User: Which surface does this antibody Fv cover on its target, the DUF192 domain-containing protein from Olsenella profusa?

Target: MSATVVRHVRTPTWSGDVRVLDTFSQRLRGLLGTNASTLPVLICRCSSIHTVGMGYPIDVAFVDGRGVVCGVHRGLMPGKVVSCHGARCVLERPSHSGIWVRESERLEF

Starting Fv: VH: EVQLVQSGAEVKKPGESLKISCKGSGYTFTDYYIGWVRQMPGKGLEWMGIINLGYSVTRYSPSFQGQVTISADKSISTAYLQWSSLKASDTAMYYCARESGNRPLFDFWGQGTLVTVSS VL: DIQMTQSPSSLSASVGDRVTITCRASQSIYTVLNWYQQKPGKAPKLLIYAASTLQSGVPSRFSGSGSGTDFTLTISSLQPEDFATYYCQQRYSDPLTFGQGTKVEVK

Backbone model:
Amino acid sequence: MSATVVRHVRTPTWSGDVRVLDTFSQRLRGLLGTNASTLPVLICRCSSIHTVGMGYPIDVAFVDGRGVVCGVHRGLMPGKVVSCHGARCVLERPSHSGIWVRESERLEF
Amino acid sequence: EVQLVQSGAEVKKPGESLKISCKGSGYTFTDYYIGWVRQMPGKGLEWMGIINLGYSVTRYSPSFQGQVTISADKSISTAYLQWSSLKASDTAMYYCARESGNRPLFDFWGQGTLVTVSS
Amino acid sequence: DIQMTQSPSSLSASVGDRVTITCRASQSIYTVLNWYQQKPGKAPKLLIYAASTLQSGVPSRFSGSGSGTDFTLTISSLQPEDFATYYCQQRYSDPLTFGQGTKVEVK
């Protein structure tokens, strides 16, 4: 099994450790099969996601090739599909009331 | 029930080594970070660092980098804080606390380990 | 590093009083602030996270407010079990830092 890659991500409003999902199977799974205490994930090479089969709502941020947040969805319920034209990766976490990234913020690694 | 149980109080002399432990139970140990917090007598709380071997993360506060070693044994759900050579200024209460990577907060704390270093 | 400064360092209060403790960050931490209670000889206990969200099992007389650099913990009607030291803590930026504490004592 490949070693887990964790990066610390910051924006003007948010910071957190994220698991970088880079392999085909990791990218397909996203947060699927995890509980609400799991680390946020950054899904590489992704501009569309779904929540079919999820057990909890998620907070989502689409990020373009410049590292800028170009779409945000908070509290996205299971059974949804969302996408963002121009996105190169997607940041996801189990939903909670804490601060989340905002559109136009730039991610720093 | 979530519990963090720390090893007992220690009385040591300067120059001696020490390794104290924090055993987690009632949850999946590798899903959470364990943080170490120092409280010197009559003083406030100081963050020392965190570990999670499931995610391959070990990070130190700059103030403690090179001064202590944080490690874990995930097969027995235990984190460790260790000194190779204690100083009198290491006399303090040491807490471990659990932190979720998704919610950066310490929701459960160990009972503390009092370390006394005196000549 | 982000410095967290609490005011006052200590205060005396009676049961039933409204108690307000403030915490100031040296730069914006938005709402990434937690509050802890510590009684003598005991480990800290989480009260509030994300500046204003009450932890499960914490009495509703505790509340938190603020964003940016200025934050407040309020106890609406002090109870005997609330005499303790209170710490704010930022988690926006490493290293994680605590305020120096505010001791709430019997008047």

Model: It covers several target strands, including Ser15, Asp17 and Arg19, and the loops around Pro12, Asn35 to Leu39, and His96 to Ile99. Numbering runs sequentially along each chain, without an antibody scheme. All structures here are models, and the effects on binding are estimates that no experiment has tested.

User: What happens with VH Gly54Pro and VL Tyr30Leu together?

Model: This design is predicted to bind more weakly than the start. Originally, VH Gly54 grazes target Thr4, while VL Tyr30 rests against target Thr13 and Ile99. The variant has no reliable placement. Proline may strain CDR-H2, or leucine may fit poorly in CDR-L1, but the two effects cannot be separated.

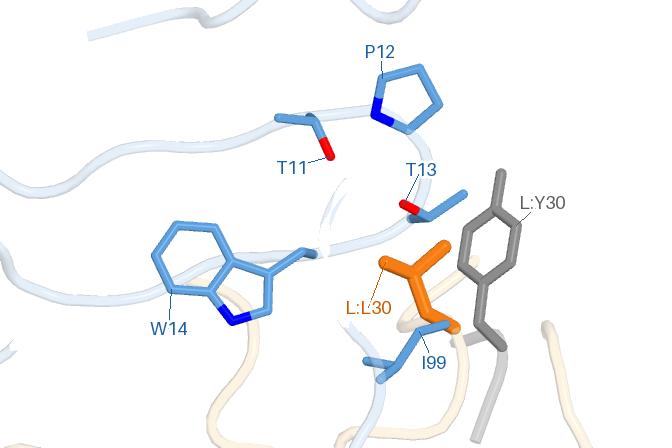
VL Tyr30Leu is shown with the old side chain gray, the new one orange, and target residues including Thr13 and Ile99 blue. In every panel, a dashed line is a polar contact in that particular model; the text counts only contacts that most of the models share.

User: What about VH Asn102Leu?

Model: Predicted binding is weaker than for the start. In CDR-H3, Asn102 hydrogen-bonds to the target backbone at Ala36 and Pro94, lies against Arg93 and Pro94, and bonds to His96 through its own backbone. Leucine's contacts are uncertain, but its side chain cannot form hydrogen bonds, which may explain the loss.

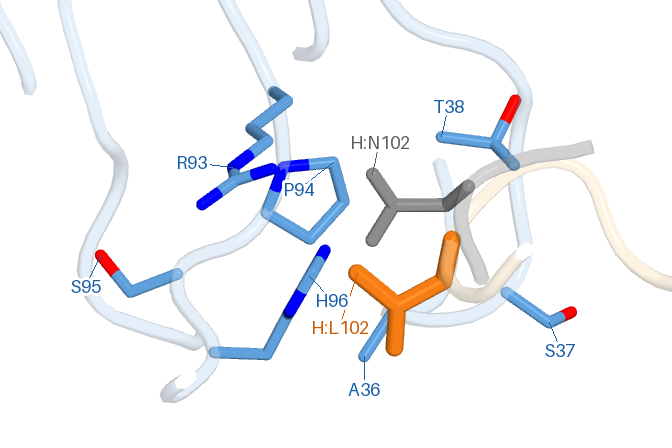
VH Asn102Leu is overlaid on the earlier pose near target Ala36, Pro94 and His96.

User: And VH Asn102Thr with VL Tyr92Phe?

Model: The pair is also expected to bind more weakly. Threonine is polar but shorter than asparagine. VL Tyr92 touches target Thr13 and hydrogen-bonds to the backbone of Pro12, using a hydroxyl that phenylalanine lacks. Either change could cost bonds, though no dependable model shows which.

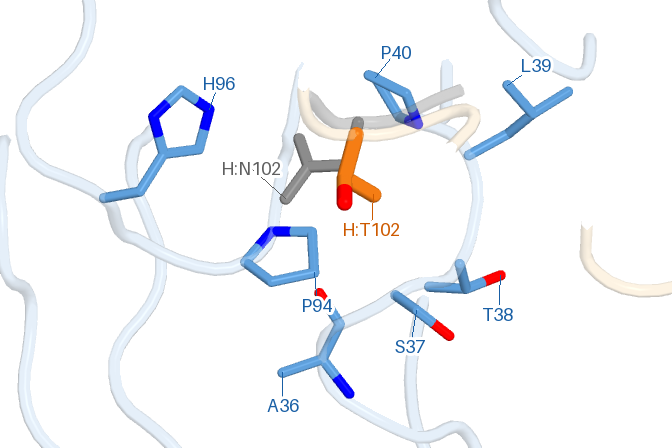
VH Asn102Thr is overlaid on the earlier pose beside target Ala36, Ser37 and Pro94.

User: How does VL Thr31Leu fare?

Model: Predicted binding is about the same, so the start remains the best design so far. Leucine packs against target Ile99, which threonine only brushes, but VL Tyr30 loses its own contact there. Elsewhere, VH Tyr55 gains hydrogen bonds to target Thr38 and Leu39, while VL Tyr92 trades its bond to target Pro12 for one to His8. The gains and losses may cancel.

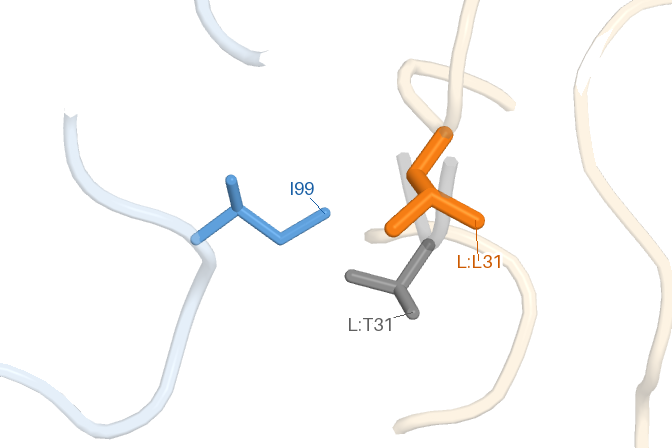
VL Thr31Leu appears beside target Ile99.

User: What does VL Tyr30Arg do?

Model: It is predicted to bind more weakly, and its position on the target is unresolved. A flexible, positively charged chain replaces the ring against target Thr13 and Ile99, and probably suits that partly nonpolar patch poorly.

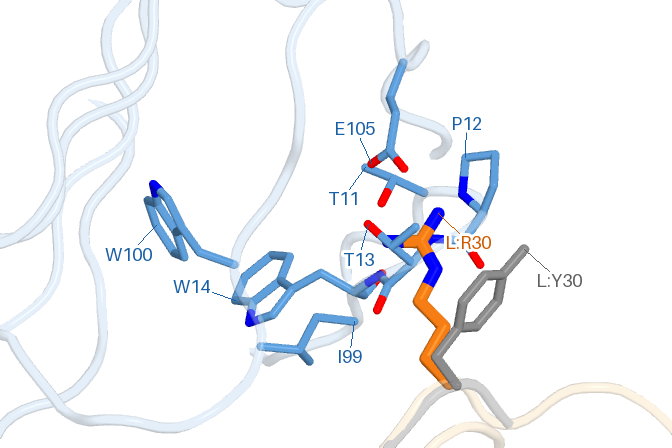
VL Tyr30Arg is superimposed on the earlier pose near target Pro12, Thr13 and Ile99.

User: What about VH Ser100Glu with VL Val32Ile?

Model: This design is predicted to bind more tightly and becomes the best design so far. VH Ser100 hydrogen-bonds to the backbone of target Ser37, whereas glutamate only skims Ala36 and Ser37. At VL 32, packing shifts from target Ile99 to Trp14. Isoleucine's extra carbon may improve the nonpolar fit, but neither change can take the credit alone. Both carry forward.

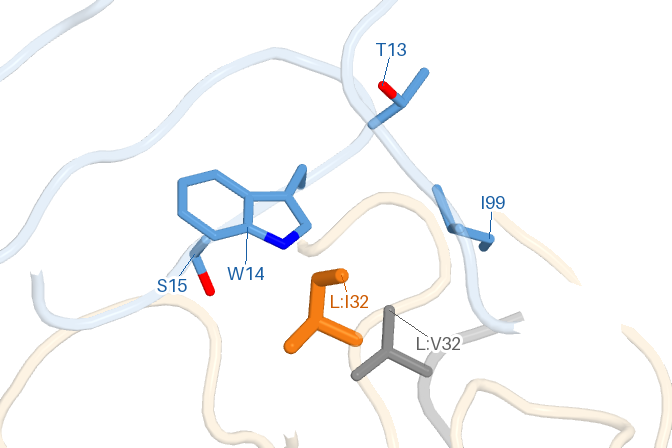
VL Val32Ile is shown with target Trp14, Ser15 and Ile99.

User: On that background, what do VH Tyr33Trp and VL Thr31Lys do?

Model: Much weaker binding is predicted, with no trustworthy pose. VH Tyr33 hydrogen-bonds to target Asp17 and leans on Leu39, and tryptophan is bulkier and lacks its hydroxyl. Lysine puts a charge where VL Thr31 grazes the target's nonpolar Ile99. Either could be responsible, and neither is kept.

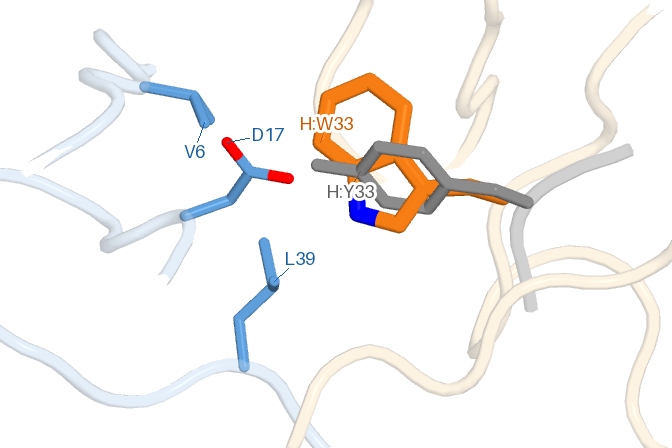
VH Tyr33Trp appears with target Val6, Asp17 and Leu39.

User: And VL Ile32Met?

Model: This one is expected to bind far more weakly than the best design so far. Isoleucine sits against target Trp14, while the methionine design cannot be placed reliably. The site may prefer a compact, branched side chain, like valine or isoleucine, to a longer, flexible one.

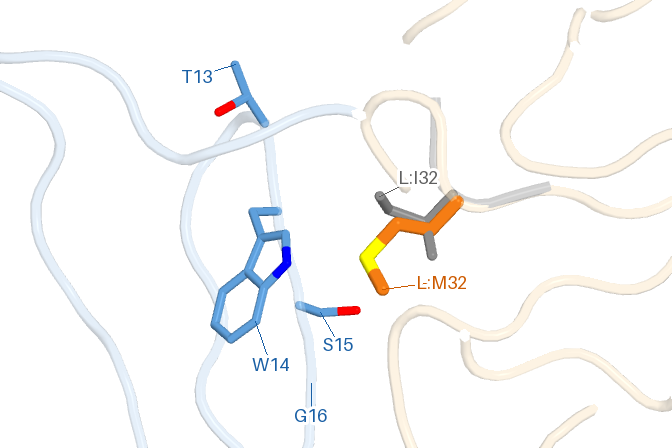
VL Ile32Met is laid over the earlier pose near target Trp14 and Ser15.

User: What happens with VL Asp94Tyr?

Model: The design is predicted to bind much more tightly, making it the best design so far. Aspartate at this CDR-L3 position has no lasting target contact, whereas tyrosine packs against target His8. The ring adds contact surface, and removing a negative charge near target Asp17 may also relieve repulsion.

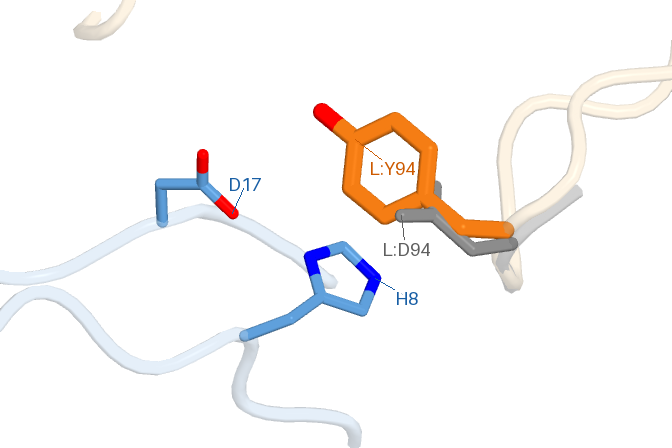
VL Asp94Tyr is shown beside target His8 and Asp17.

User: How does VL Tyr94Arg compare?

Model: Predicted binding is essentially unchanged, so tyrosine stays. Arginine still lies against target His8 and forms a salt bridge with Asp17, but VH Arg59 loses its own bridge to that aspartate. Amid other small rearrangements, exchanging one bridge for another plausibly yields no net gain.

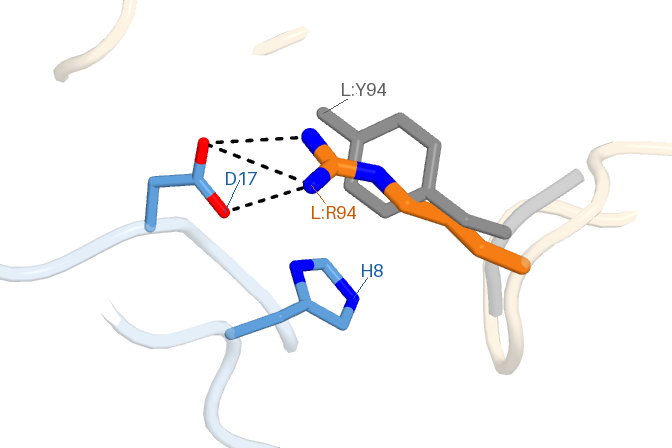
VL Tyr94Arg appears with target His8 and Asp17.

User: What about VL Tyr30Ala?

Model: Tighter binding is predicted, and this becomes the best design so far. Tyrosine by now rests on target Pro12, while alanine sits against Thr13. VH Tyr32 also gains a hydrogen bond to target Ser37, so the smaller side chain may let the whole Fv settle more favorably.

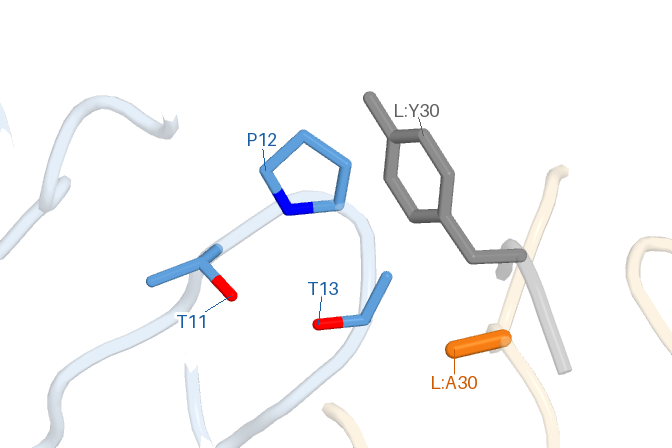
VL Tyr30Ala is shown beside target Thr11, Pro12 and Thr13.

User: And VL Tyr94Ala?

Model: It is predicted to bind more weakly. In the best design so far, Tyr94 packs against target His8 and Asp17 and hydrogen-bonds to the latter. Alanine holds neither, and VL Ile32 loses its packing on target Trp14 and Ser15. A new salt bridge from VL Arg91 to target Asp17 apparently cannot compensate.

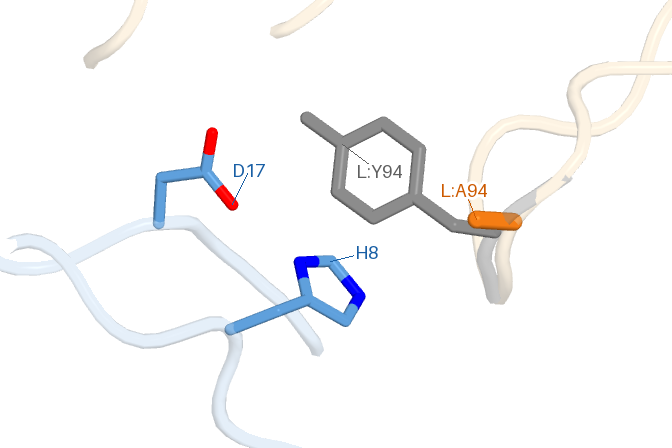
VL Tyr94Ala appears near target His8 and Asp17.

User: What does VH Gly101Trp do?

Model: Modeled binding is far weaker, and no convincing pose emerges. Glycine lightly touches target Leu39 and Pro40. There may be no room for an indole ring, or CDR-H3 may need glycine's backbone flexibility.

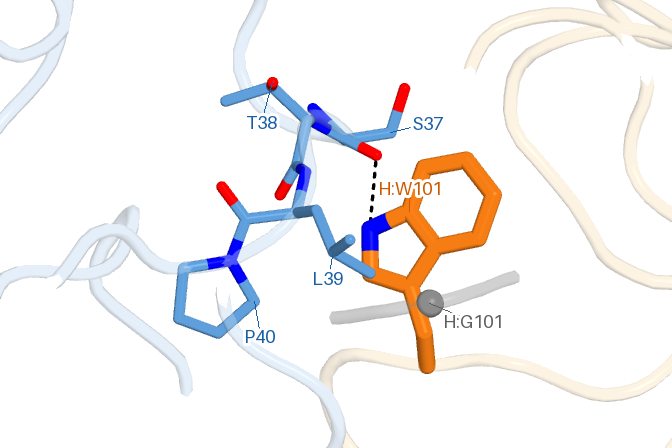
VH Gly101Trp is shown with target Ser37, Thr38, Leu39 and Pro40.

User: How does VL Ala30Lys fare?

Model: The Fv is expected to bind much more weakly, so alanine stays. Packing moves from target Thr13 to Pro12, and VL Arg91 gains a salt bridge to target Asp17. These contacts do not explain so large a loss, although arginine's earlier result also suggests that long, positive side chains suit VL 30 poorly.

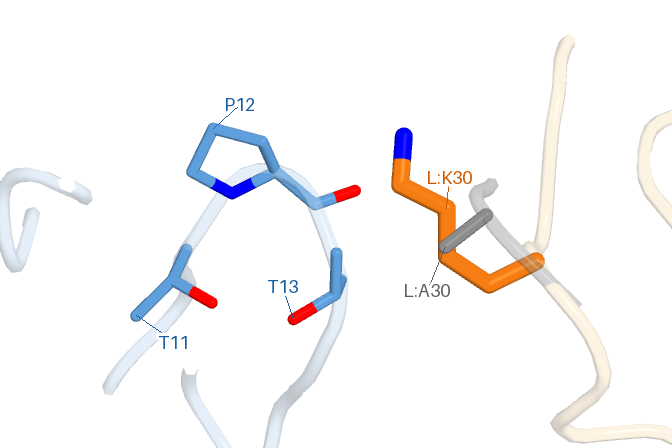
VL Ala30Lys appears beside target Thr11, Pro12 and Thr13.

User: What do VH Asn102Thr and VL Tyr92Phe do on the current background?

Model: Once again, the pair is predicted to bind more weakly. Threonine loses asparagine's packing and its bonds to target Pro94 and His96, only brushing Ser37 to Leu39 and His96. VH Tyr32 and Glu100 also lose contacts with target Ser37. Phenylalanine retains tyrosine's current packing on target Arg10 and Ser15 and its backbone bonds to His8 and Ser15, but drops the hydroxyl bond to the Thr11 backbone. Both changes may contribute.

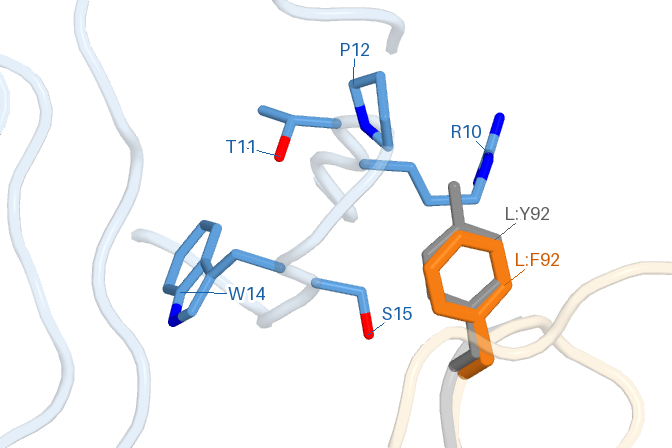
VL Tyr92Phe is shown with target Arg10, Thr11 and Ser15.

User: And VH Asn102Phe?

Model: Far weaker binding is predicted, without a reliable pose. Asparagine fits against target Arg93 and Pro94 and bonds to the Pro94 backbone. A phenyl ring cannot make that bond and probably crowds the site.

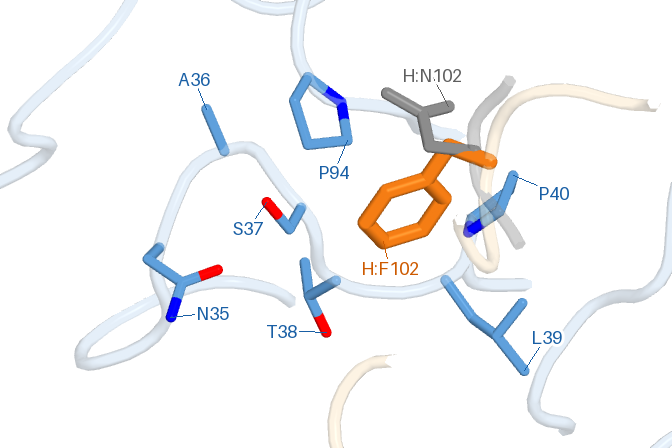
VH Asn102Phe is overlaid on the earlier pose near target Ala36, Ser37 and Pro94.

User: Which design is best overall?

Model: The one carrying VH Ser100Glu with VL Tyr30Ala, Val32Ile and Asp94Tyr. It is predicted to bind much more tightly than the start, with a confidently modeled interface.

Final Fv: VH: EVQLVQSGAEVKKPGESLKISCKGSGYTFTDYYIGWVRQMPGKGLEWMGIINLGYSVTRYSPSFQGQVTISADKSISTAYLQWSSLKASDTAMYYCAREEGNRPLFDFWGQGTLVTVSS VL: DIQMTQSPSSLSASVGDRVTITCRASQSIATILNWYQQKPGKAPKLLIYAASTLQSGVPSRFSGSGSGTDFTLTISSLQPEDFATYYCQQRYSYPLTFGQGTKVEVK

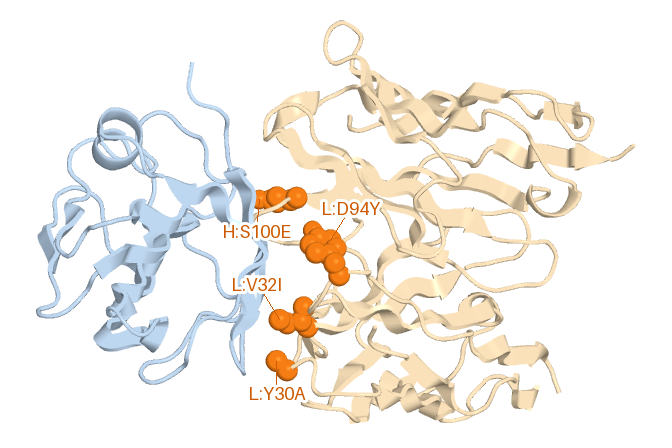
The final complex shows the target in pale blue, the binder in pale orange, and side chains that differ from the start as orange spheres.

User: What does this target want from a binder?

Model: The predictions favor a side chain at VL 94 long enough to reach target His8 and Asp17, either tyrosine or arginine. They favor small alanine at VL 30 against target Thr13, and branched isoleucine at VL 32 against target Trp14, though its gain comes paired with VH Glu100. In VH, they favor glycine at 101 and asparagine at 102, whose amide bonds to the target backbone.

The modeled interface also rests on VH Tyr33 and Arg59 at target Asp17, VH Tyr55 at target Arg19, Thr38 and Leu39, and VL Tyr92 at target Arg10, Thr11 and Ser15, although no single change isolates their roles. The predictions argue against long, positive side chains at VL 30, methionine at VL 32, short side chains at VL 94, bulk at VH 101 and nonpolar replacements at VH 102.